User: The target is a MOSC domain-containing protein from Gammaproteobacteria, possibly just one domain of it.

Target sequence: MKAKVEAVSANKDHSFTKVNMDVIRVARDHGVEADAHFGTTVQHLHLVKKDPTRPNLRQVHLIALERIHEWNALGHPVRAGSLGENITTSGLDLEHLPAGTKMRFSSGAEILLTGLRKPCHQVDKFSAGLLRLAVCDTKDADVPFRIGVMGVVLAAGEILKGEGIQVVLPPEPHQFMEKV

Starting minibinder: QTEIEREAALDSIIFGLKEAEEYDDREEALEELYENAKGSYPEEVREELKALVESDDPDAFEKMIEIMMEEEGIDNDEEVEELTEKVAEKYKNQ

Backbone model:
Amino acid sequence: MKAKVEAVSANKDHSFTKVNMDVIRVARDHGVEADAHFGTTVQHLHLVKKDPTRPNLRQVHLIALERIHEWNALGHPVRAGSLGENITTSGLDLEHLPAGTKMRFSSGAEILLTGLRKPCHQVDKFSAGLLRLAVCDTKDADVPFRIGVMGVVLAAGEILKGEGIQVVLPPEPHQFMEKV
Amino acid sequence: QTEIEREAALDSIIFGLKEAEEYDDREEALEELYENAKGSYPEEVREELKALVESDDPDAFEKMIEIMMEEEGIDNDEEVEELTEKVAEKYKNQ
């Protein structure tokens, strides 16, 4: 299966679940327009104190539809956008892509993958027992979390539901993404 | 189901403590614990947790966990108690 955008989602409110849309727009260094997490800098209290210019490495969140289907098969009612992701992909083993992978879209939008998303307590509030499935501490030590990846916007543009994704791998040697 | 929800709450609290423990800096560890929990609780509880992150209270880790356990309706748990003590001890001199 070729890499494809299955859904795009945003929410201007700080709600955990995002609203599915036909198109989203990404802005360089800022993330997804009309999304509550749009911005250039981190919002952590102590990190802002230490370095107020520290870049936001969590501008766009992506989850594979294949992962959602695995959770559905285990009884968890996850849909595209449920866990806060902006882009739901298919045809990619997303969490195993090497650090430095870029994704290019037909509009010219470009996203650099920055790391594995860390799960949080809200995952289990959404569906009890789901957090345990997102944390793979014994089977794949190189990829400890399987709840999507984060990225930063390198080039602005629109990203449309249904479009193909051009995946650009970094130069070798490849390394697994770390949590971010 | 109450037991399933209790186990999920404990799993989430334990996960937050384990992630917090990975930081060298006490303030970063407290913030990580807060970030793991903040979206799961009402505004009043969230502000209480945030105040502990911003404080110099030497018992901040223990107090944050106590608040979370109380909100989840859990009296105690041996694994949570042991891990909380471990994490608090790691940052004791900061």

Reply: All structures and outcomes here are computed predictions, not experimental measurements.

User: In the binder, tyrosine in place of Ala8, asparagine in place of Ser12 and threonine in place of Ala37: good idea or bad idea?

Reply: Bad idea; predicted binding drops sharply. In the first helix, Ala8 rests against the target's Asp124 and Ala128, and Ser12 hydrogen-bonds to Asp124. Ala37, in the second, grazes the target's His121. Larger side chains may crowd this patch, but the variant has no reliable pose to confirm it.

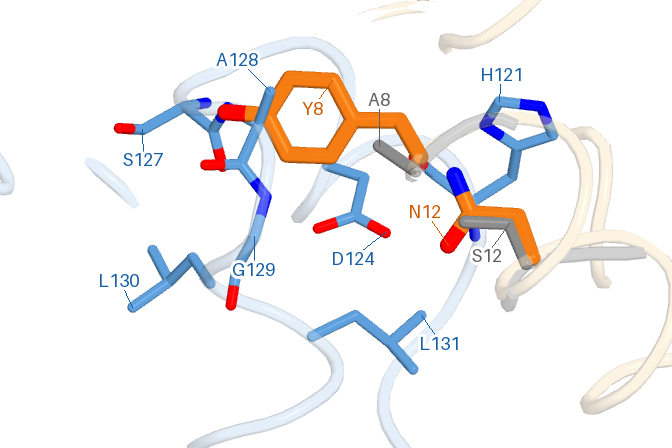
Tyr8 and Asn12 overlaid on the earlier pose near target His121, Asp124 and Ala128, with old side chains gray, new ones orange and target residues blue. Throughout, dashed lines are the polar contacts of just the one model drawn; only those that persist from model to model count as bonds in the text.

User: Would leucine in place of both Ala9 and Phe15, with aspartate in place of Glu72, hurt the binder's grip?

Reply: Yes, the predicted grip is far weaker, with no dependable placement. Ala9 hardly meets the target, but Phe15, on the first helix, nestles among its Pro119, Leu131, Val135 and Phe145. Leucine may underfill that hydrophobic patch. Aspartate also shortens the fourth-helix side chain reaching the target's His121 and Lys125.

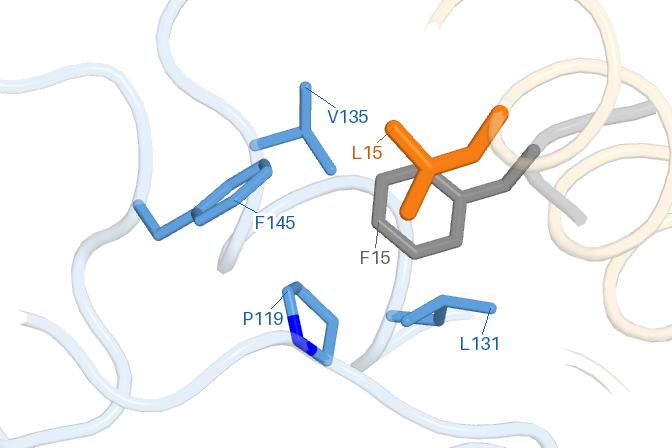
Leucine in place of Phe15, by target Pro119, Leu131, Val135 and Phe145.

User: Is phenylalanine in place of Asn36, with alanine in place of Ser40, neutral for binding?

Reply: No, it's predicted to be highly beneficial. Both sit on the second helix. Phe36 keeps the backbone-to-backbone hydrogen bond with the target's His121 and adds packing against Pro119, Cys120, His121 and Leu131. Ala40 gives up serine's hydrogen bonds but still touches the target's His121 and Lys125. Burying more nonpolar surface probably outweighs the lost polar contacts, though the changes share the credit. This becomes the current lead.

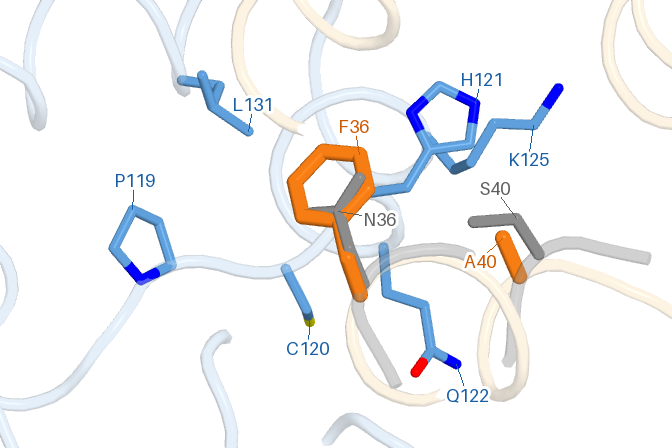
Phe36 and Ala40 with target Pro119, Cys120, His121, Lys125 and Leu131.

User: Briefly, what should I expect from leucine in place of Phe15, alanine in place of Glu19 and valine in place of Glu22?

Reply: Greatly diminished binding is expected, and the pose is uncertain. Both first-helix glutamates form salt bridges with the target's Lys179 in the current lead. Uncharged replacements cannot, and the ring at 15 disappears too.

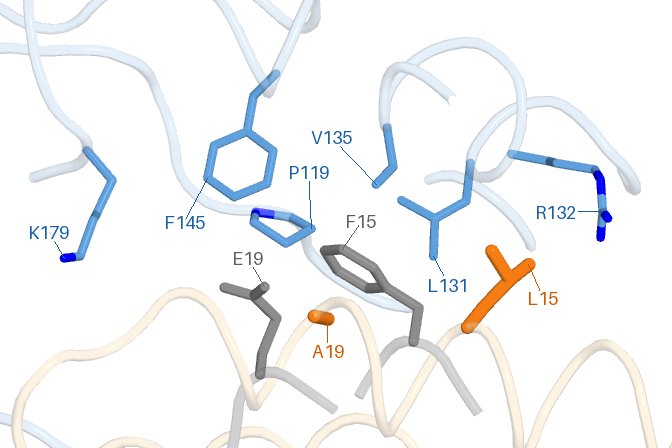
Leu15 and Ala19 near target Leu131, Phe145 and Lys179.

User: Up, down or flat: asparagine in place of Glu5, tyrosine in place of Phe15 and serine in place of Ala40?

Reply: Far down, in the prediction. Position 5 only brushes the target's Ala128 either way. Tyr15 loses contact with the target's Phe145, while Ser40 trades packing on its Lys125 for a hydrogen bond to the Gln122 backbone. Tyrosine's hydroxyl may suit the greasy patch poorly, but its effect isn't isolated.

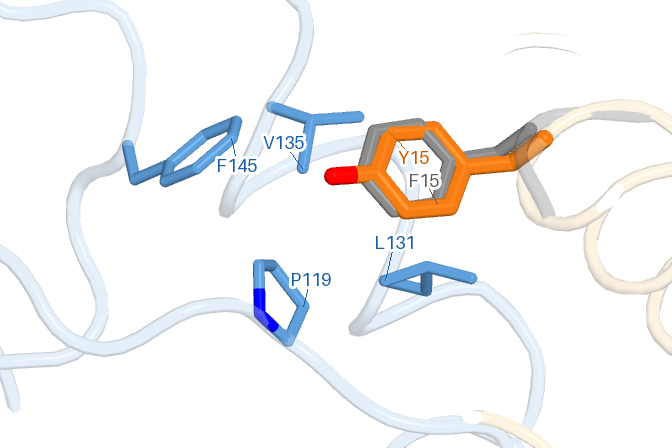
Tyrosine in place of Phe15, by target Pro119, Leu131, Val135 and Phe145.

User: Methionine in place of Ala8 and leucine in place of Asp11: good idea or bad?

Reply: Bad; modelled binding falls steeply. Met8 reaches beyond the target's Ala128 to Gly129. One turn along the helix, Leu11 merely leans on the target's Arg132, where aspartate makes a salt bridge. The extra nonpolar contact apparently cannot replace that charge pairing.

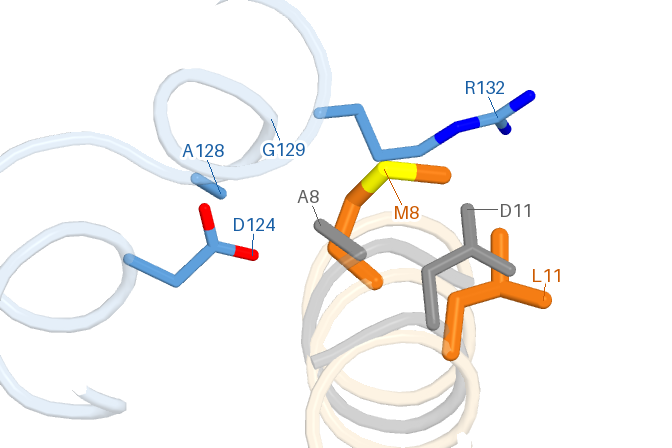
Met8 and Leu11 with target Ala128, Gly129 and Arg132.

User: Would glycine in place of Ala8, valine in place of Ser12 and tyrosine in place of Phe15 weaken the grip?

Reply: Yes, severely, according to the prediction, which finds no convincing pose. Glycine removes the methyl touching the target's Ala128 and tends to loosen helices. Valine lacks the hydroxyl of Ser12, which in the current lead hydrogen-bonds to the target's His121. Either could compound the change at 15.

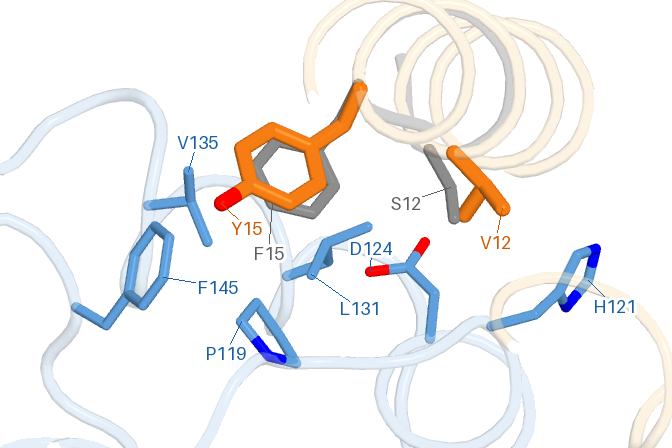
Val12 and Tyr15 near target Pro119, His121, Asp124 and Phe145.

User: Is lysine in place of Ala8, with tyrosine in place of both Glu31 and Glu54, neutral?

Reply: No, it's computed to be very detrimental. Glu31, on the second helix, hydrogen-bonds to the backbone of the target's Leu45 and His46; Tyr31 only packs against His44. On the third helix, Tyr54 largely loses glutamate's contact with the target's Leu45. Lys8 adds contact with the target's Gly129, which seems little compensation.

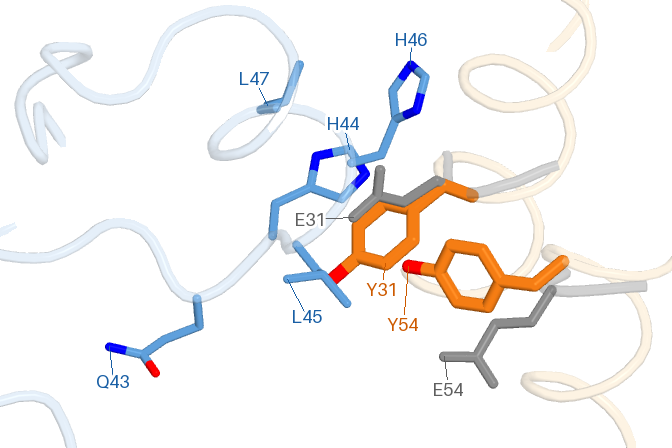
Tyr31 and Tyr54 beside target His44, Leu45 and His46.

User: What is the expected effect of arginine in place of Phe15, alanine in place of Tyr23 and proline in place of Glu31?

Reply: A large predicted loss, with no trustworthy pose. Arginine brings charge to the hydrophobic patch, alanine removes the loop tyrosine's hydrogen bond to the target's Lys118, and proline sacrifices Glu31's hydrogen bonds and may kink the helix.

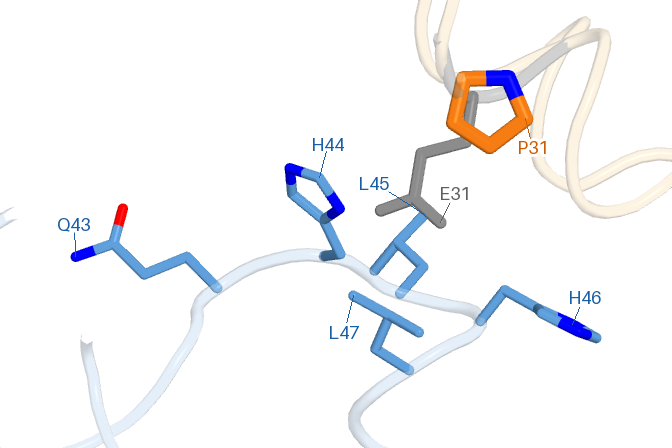
Pro31 overlaid on the earlier pose near target His44, Leu45 and His46.

User: Up, down or flat for aspartate in place of Glu32, tryptophan in place of Ala37 and lysine in place of Glu72?

Reply: Sharply down, as modelled, and the placement is unresolved. Glu32 pairs with the target's Lys118, which aspartate may struggle to reach. Lys72 would face the like charge of the target's Lys125, and tryptophan may be too bulky beside its His121.

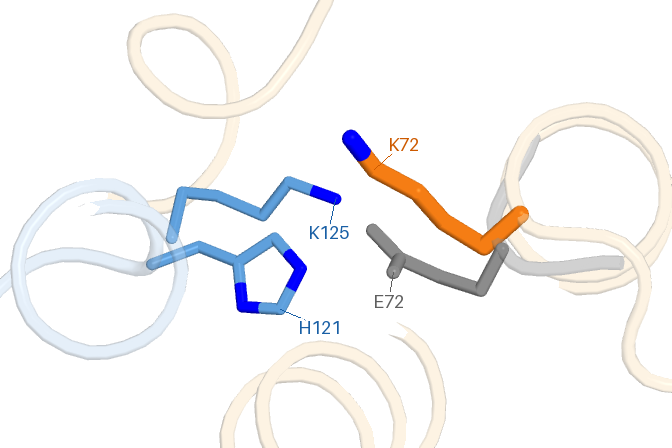
Lys72 overlaid on the earlier pose near target His121 and Lys125.

User: Aspartate in place of Glu31, and serine in place of both Phe36 and Ala40: good idea or bad?

Reply: Bad; predicted affinity drops. Asp31 makes no lasting target contact, suggesting that glutamate's length matters. Ser36 retains the backbone bond to the target's His121 but none of the ring's packing, and Ser40 touches only the target's Lys125.

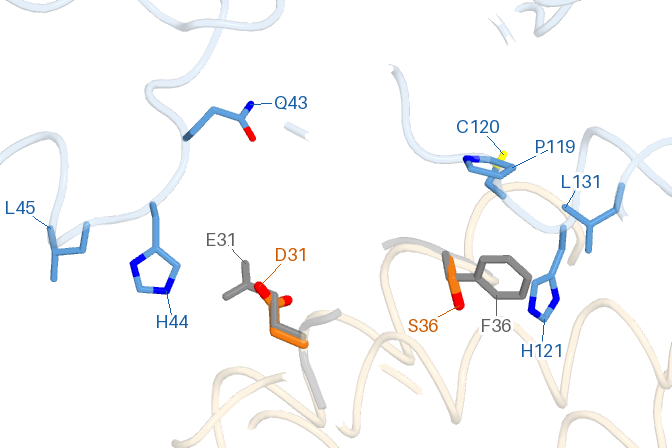
Asp31 and Ser36 with target His44, Leu45, Pro119 and His121.

User: Would asparagine in place of Phe15, valine in place of Glu22 and tyrosine in place of Phe36 hurt the grip?

Reply: Yes, badly in the model, leaving no credible pose. Both phenylalanines pack on the target's Pro119 and Leu131, so these changes probably make one shared hydrophobic cluster too polar. Valine also forfeits a salt bridge to the target's Lys179.

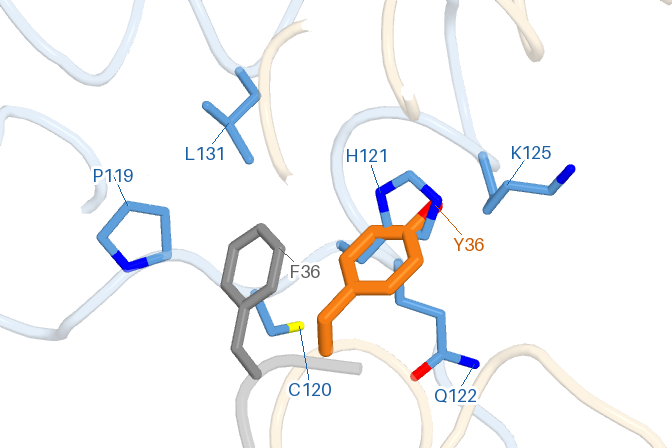
Tyr36 overlaid on the earlier pose near target Pro119, Cys120, His121 and Leu131.

User: Is tyrosine in place of Phe15, methionine in place of Glu19 and leucine in place of Glu28 a neutral combination?

Reply: No, it's predicted to be strongly detrimental, without a settled pose. Besides altering the ring at 15, it removes the acids pairing with the target's Lys179 and, from the second helix, its Lys50. Nonpolar side chains cannot supply those attractions.

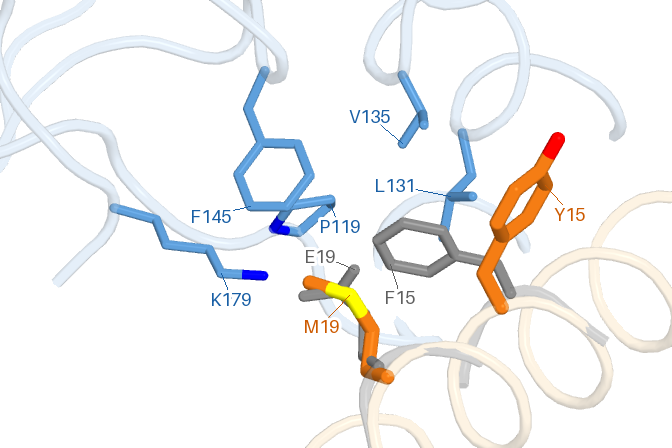
Tyr15 and Met19 overlaid on the earlier pose near target Val135, Phe145 and Lys179.

User: In short, what about serine in place of both Ala8 and Ala40, with tyrosine in place of Phe15?

Reply: Binding is expected to diminish. Ser8 gains hydrogen bonds to the target's Asp124 and Gly129 backbone, Ser40 bonds to its Gln122 backbone, and Tyr15 keeps phenylalanine's partners. The contacts don't explain the loss, though stripping water from new hydroxyls may cost more than their bonds return.

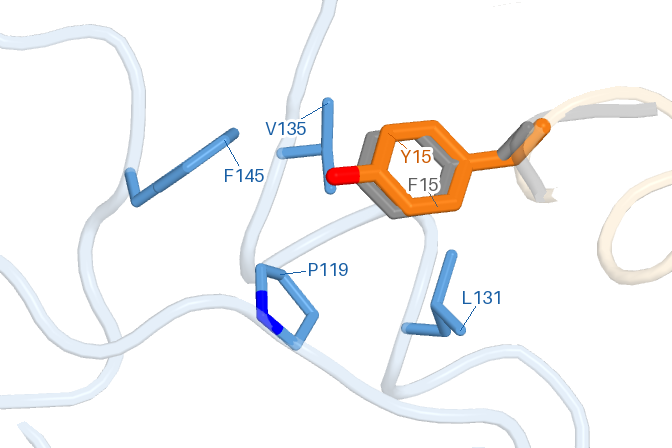
Tyrosine in place of Phe15, among target Pro119, Leu131, Val135 and Phe145.

User: Up, down or flat with leucine in place of Glu31 and valine in place of Ala40?

Reply: Down, by prediction. Leu31 loses the hydrogen bonds to the target's backbone and only skims His46. Val40 adds contact with the target's Gln122, but Phe36 slips off its Leu131. Losing glutamate's anchoring is a plausible cause, and valine's bulk may contribute.

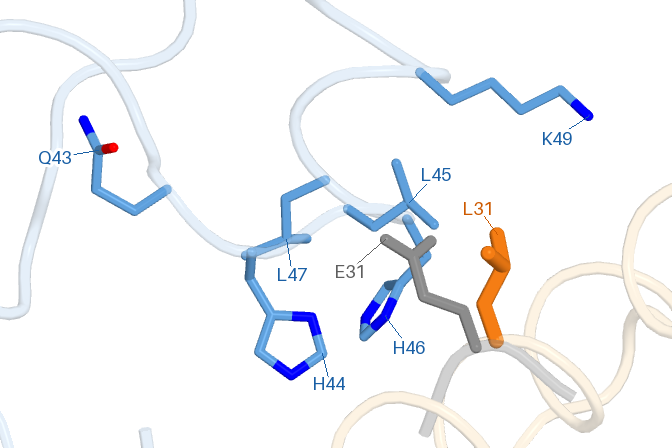
Leucine in place of Glu31, near target His44, Leu45 and His46.

User: Aspartate in place of Glu72, glutamate in place of Asp75 and alanine in place of Asn76: good idea or bad?

Reply: Good; predicted affinity rises. Asp72 preserves the hydrogen bond to the target's His121 and the salt bridge to its Lys125. Loop positions 75 and 76 make no steady target contact before or after. Elsewhere, the binder's Met68 now packs on the target's His121, and Glu5 on its Ala128. The shorter acid may allow a closer fit, but the loop changes could matter too. This becomes the current lead.

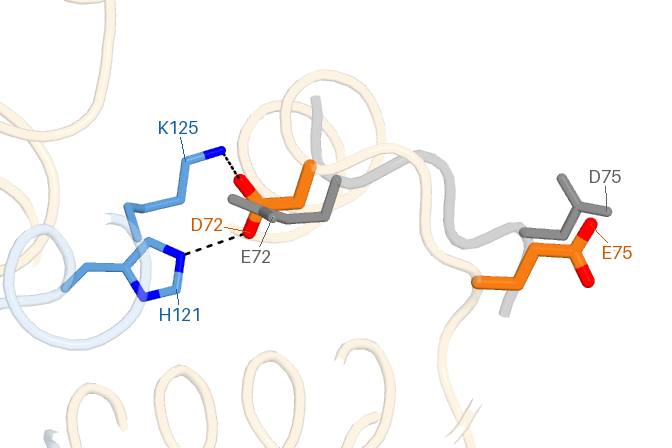
Asp72 and Glu75, shown with target His121 and Lys125.

User: Would tyrosine in place of both Phe15 and Thr84, with glutamate in place of Phe36, hurt the grip?

Reply: Yes, a much weaker grip is predicted, with no clear pose. Glutamate puts a charge where Phe36 packs against the target's Pro119 and Leu131, probably disrupting the cluster that also holds position 15. Thr84, on the fifth helix, lies outside the interface.

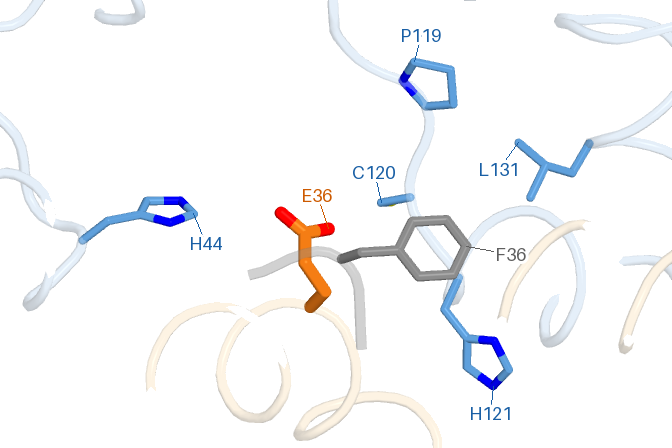
Glu36 overlaid on the earlier pose near target Pro119, Cys120, His121 and Leu131.

User: Is phenylalanine in place of Asp11, tyrosine in place of Phe15 and arginine in place of Glu35 neutral?

Reply: No, the computed loss is large, and the binder shifts. Phe11 abandons the salt bridge with the target's Arg132 for packing on Val135 and Cys136. Tyr15 hydrogen-bonds to the target's Pro119 backbone but leaves Leu131. Arg35, on the second helix, meets the target's His121 instead of His44. The new contacts seem a poor exchange for the old.

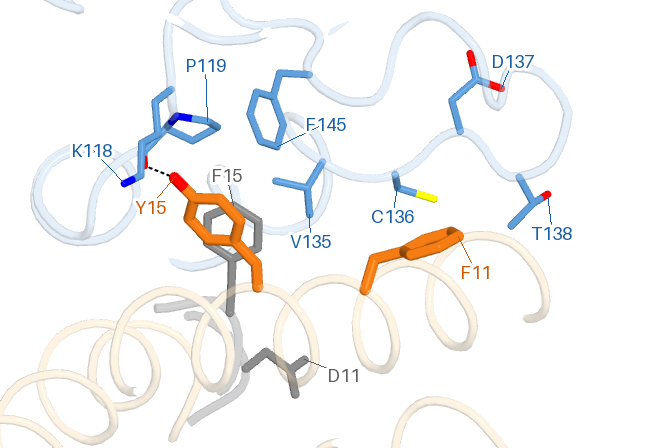
Phe11 and Tyr15 with target Pro119, Val135, Cys136 and Phe145.

User: Which design comes out best, and what does this target want?

Reply: The current lead, carrying Phe36, Ala40, Asp72, Glu75 and Ala76, has a confidently modelled interface and is predicted to bind far better than the start.

Final sequence: QTEIEREAALDSIIFGLKEAEEYDDREEALEELYEFAKGAYPEEVREELKALVESDDPDAFEKMIEIMMEEDGIEADEEVEELTEKVAEKYKNQ

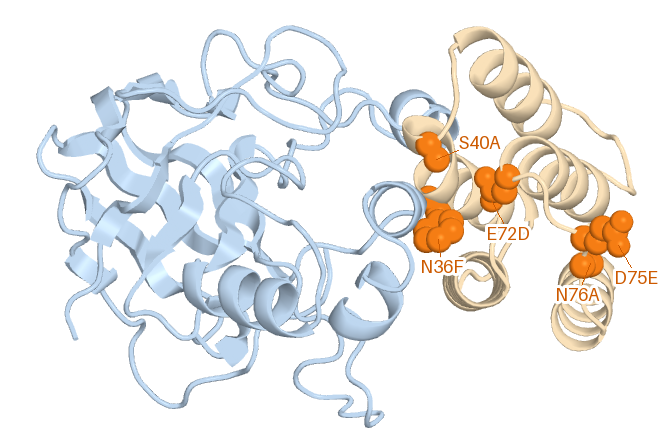
The whole final complex, with the target pale blue, the binder pale orange and side chains that differ from the start as orange spheres.

The predictions favor phenylalanines at binder positions 15 and 36, together covering the target's Pro119, Cys120, His121, Leu131, Val135 and Phe145. Small residues suit the neighboring positions: alanine at 8 and 40, serine at 12.

Around that core, they favor binder acids facing the target's positive charges: Asp11 to Arg132, Glu19 and Glu22 to Lys179, Asp25 and Glu28 to Lys50, Glu32 to Lys118, and Asp72 to Lys125. Position 31 appears to need glutamate's reach to the backbone of the target's Leu45 and His46.

Since changes always come in groups, individual preferences are inferences. The predictions argue against shrinking either phenylalanine or making it polar, even as tyrosine, against adding bulk at 8 or 37, and against swapping interface acids for nonpolar or positive side chains.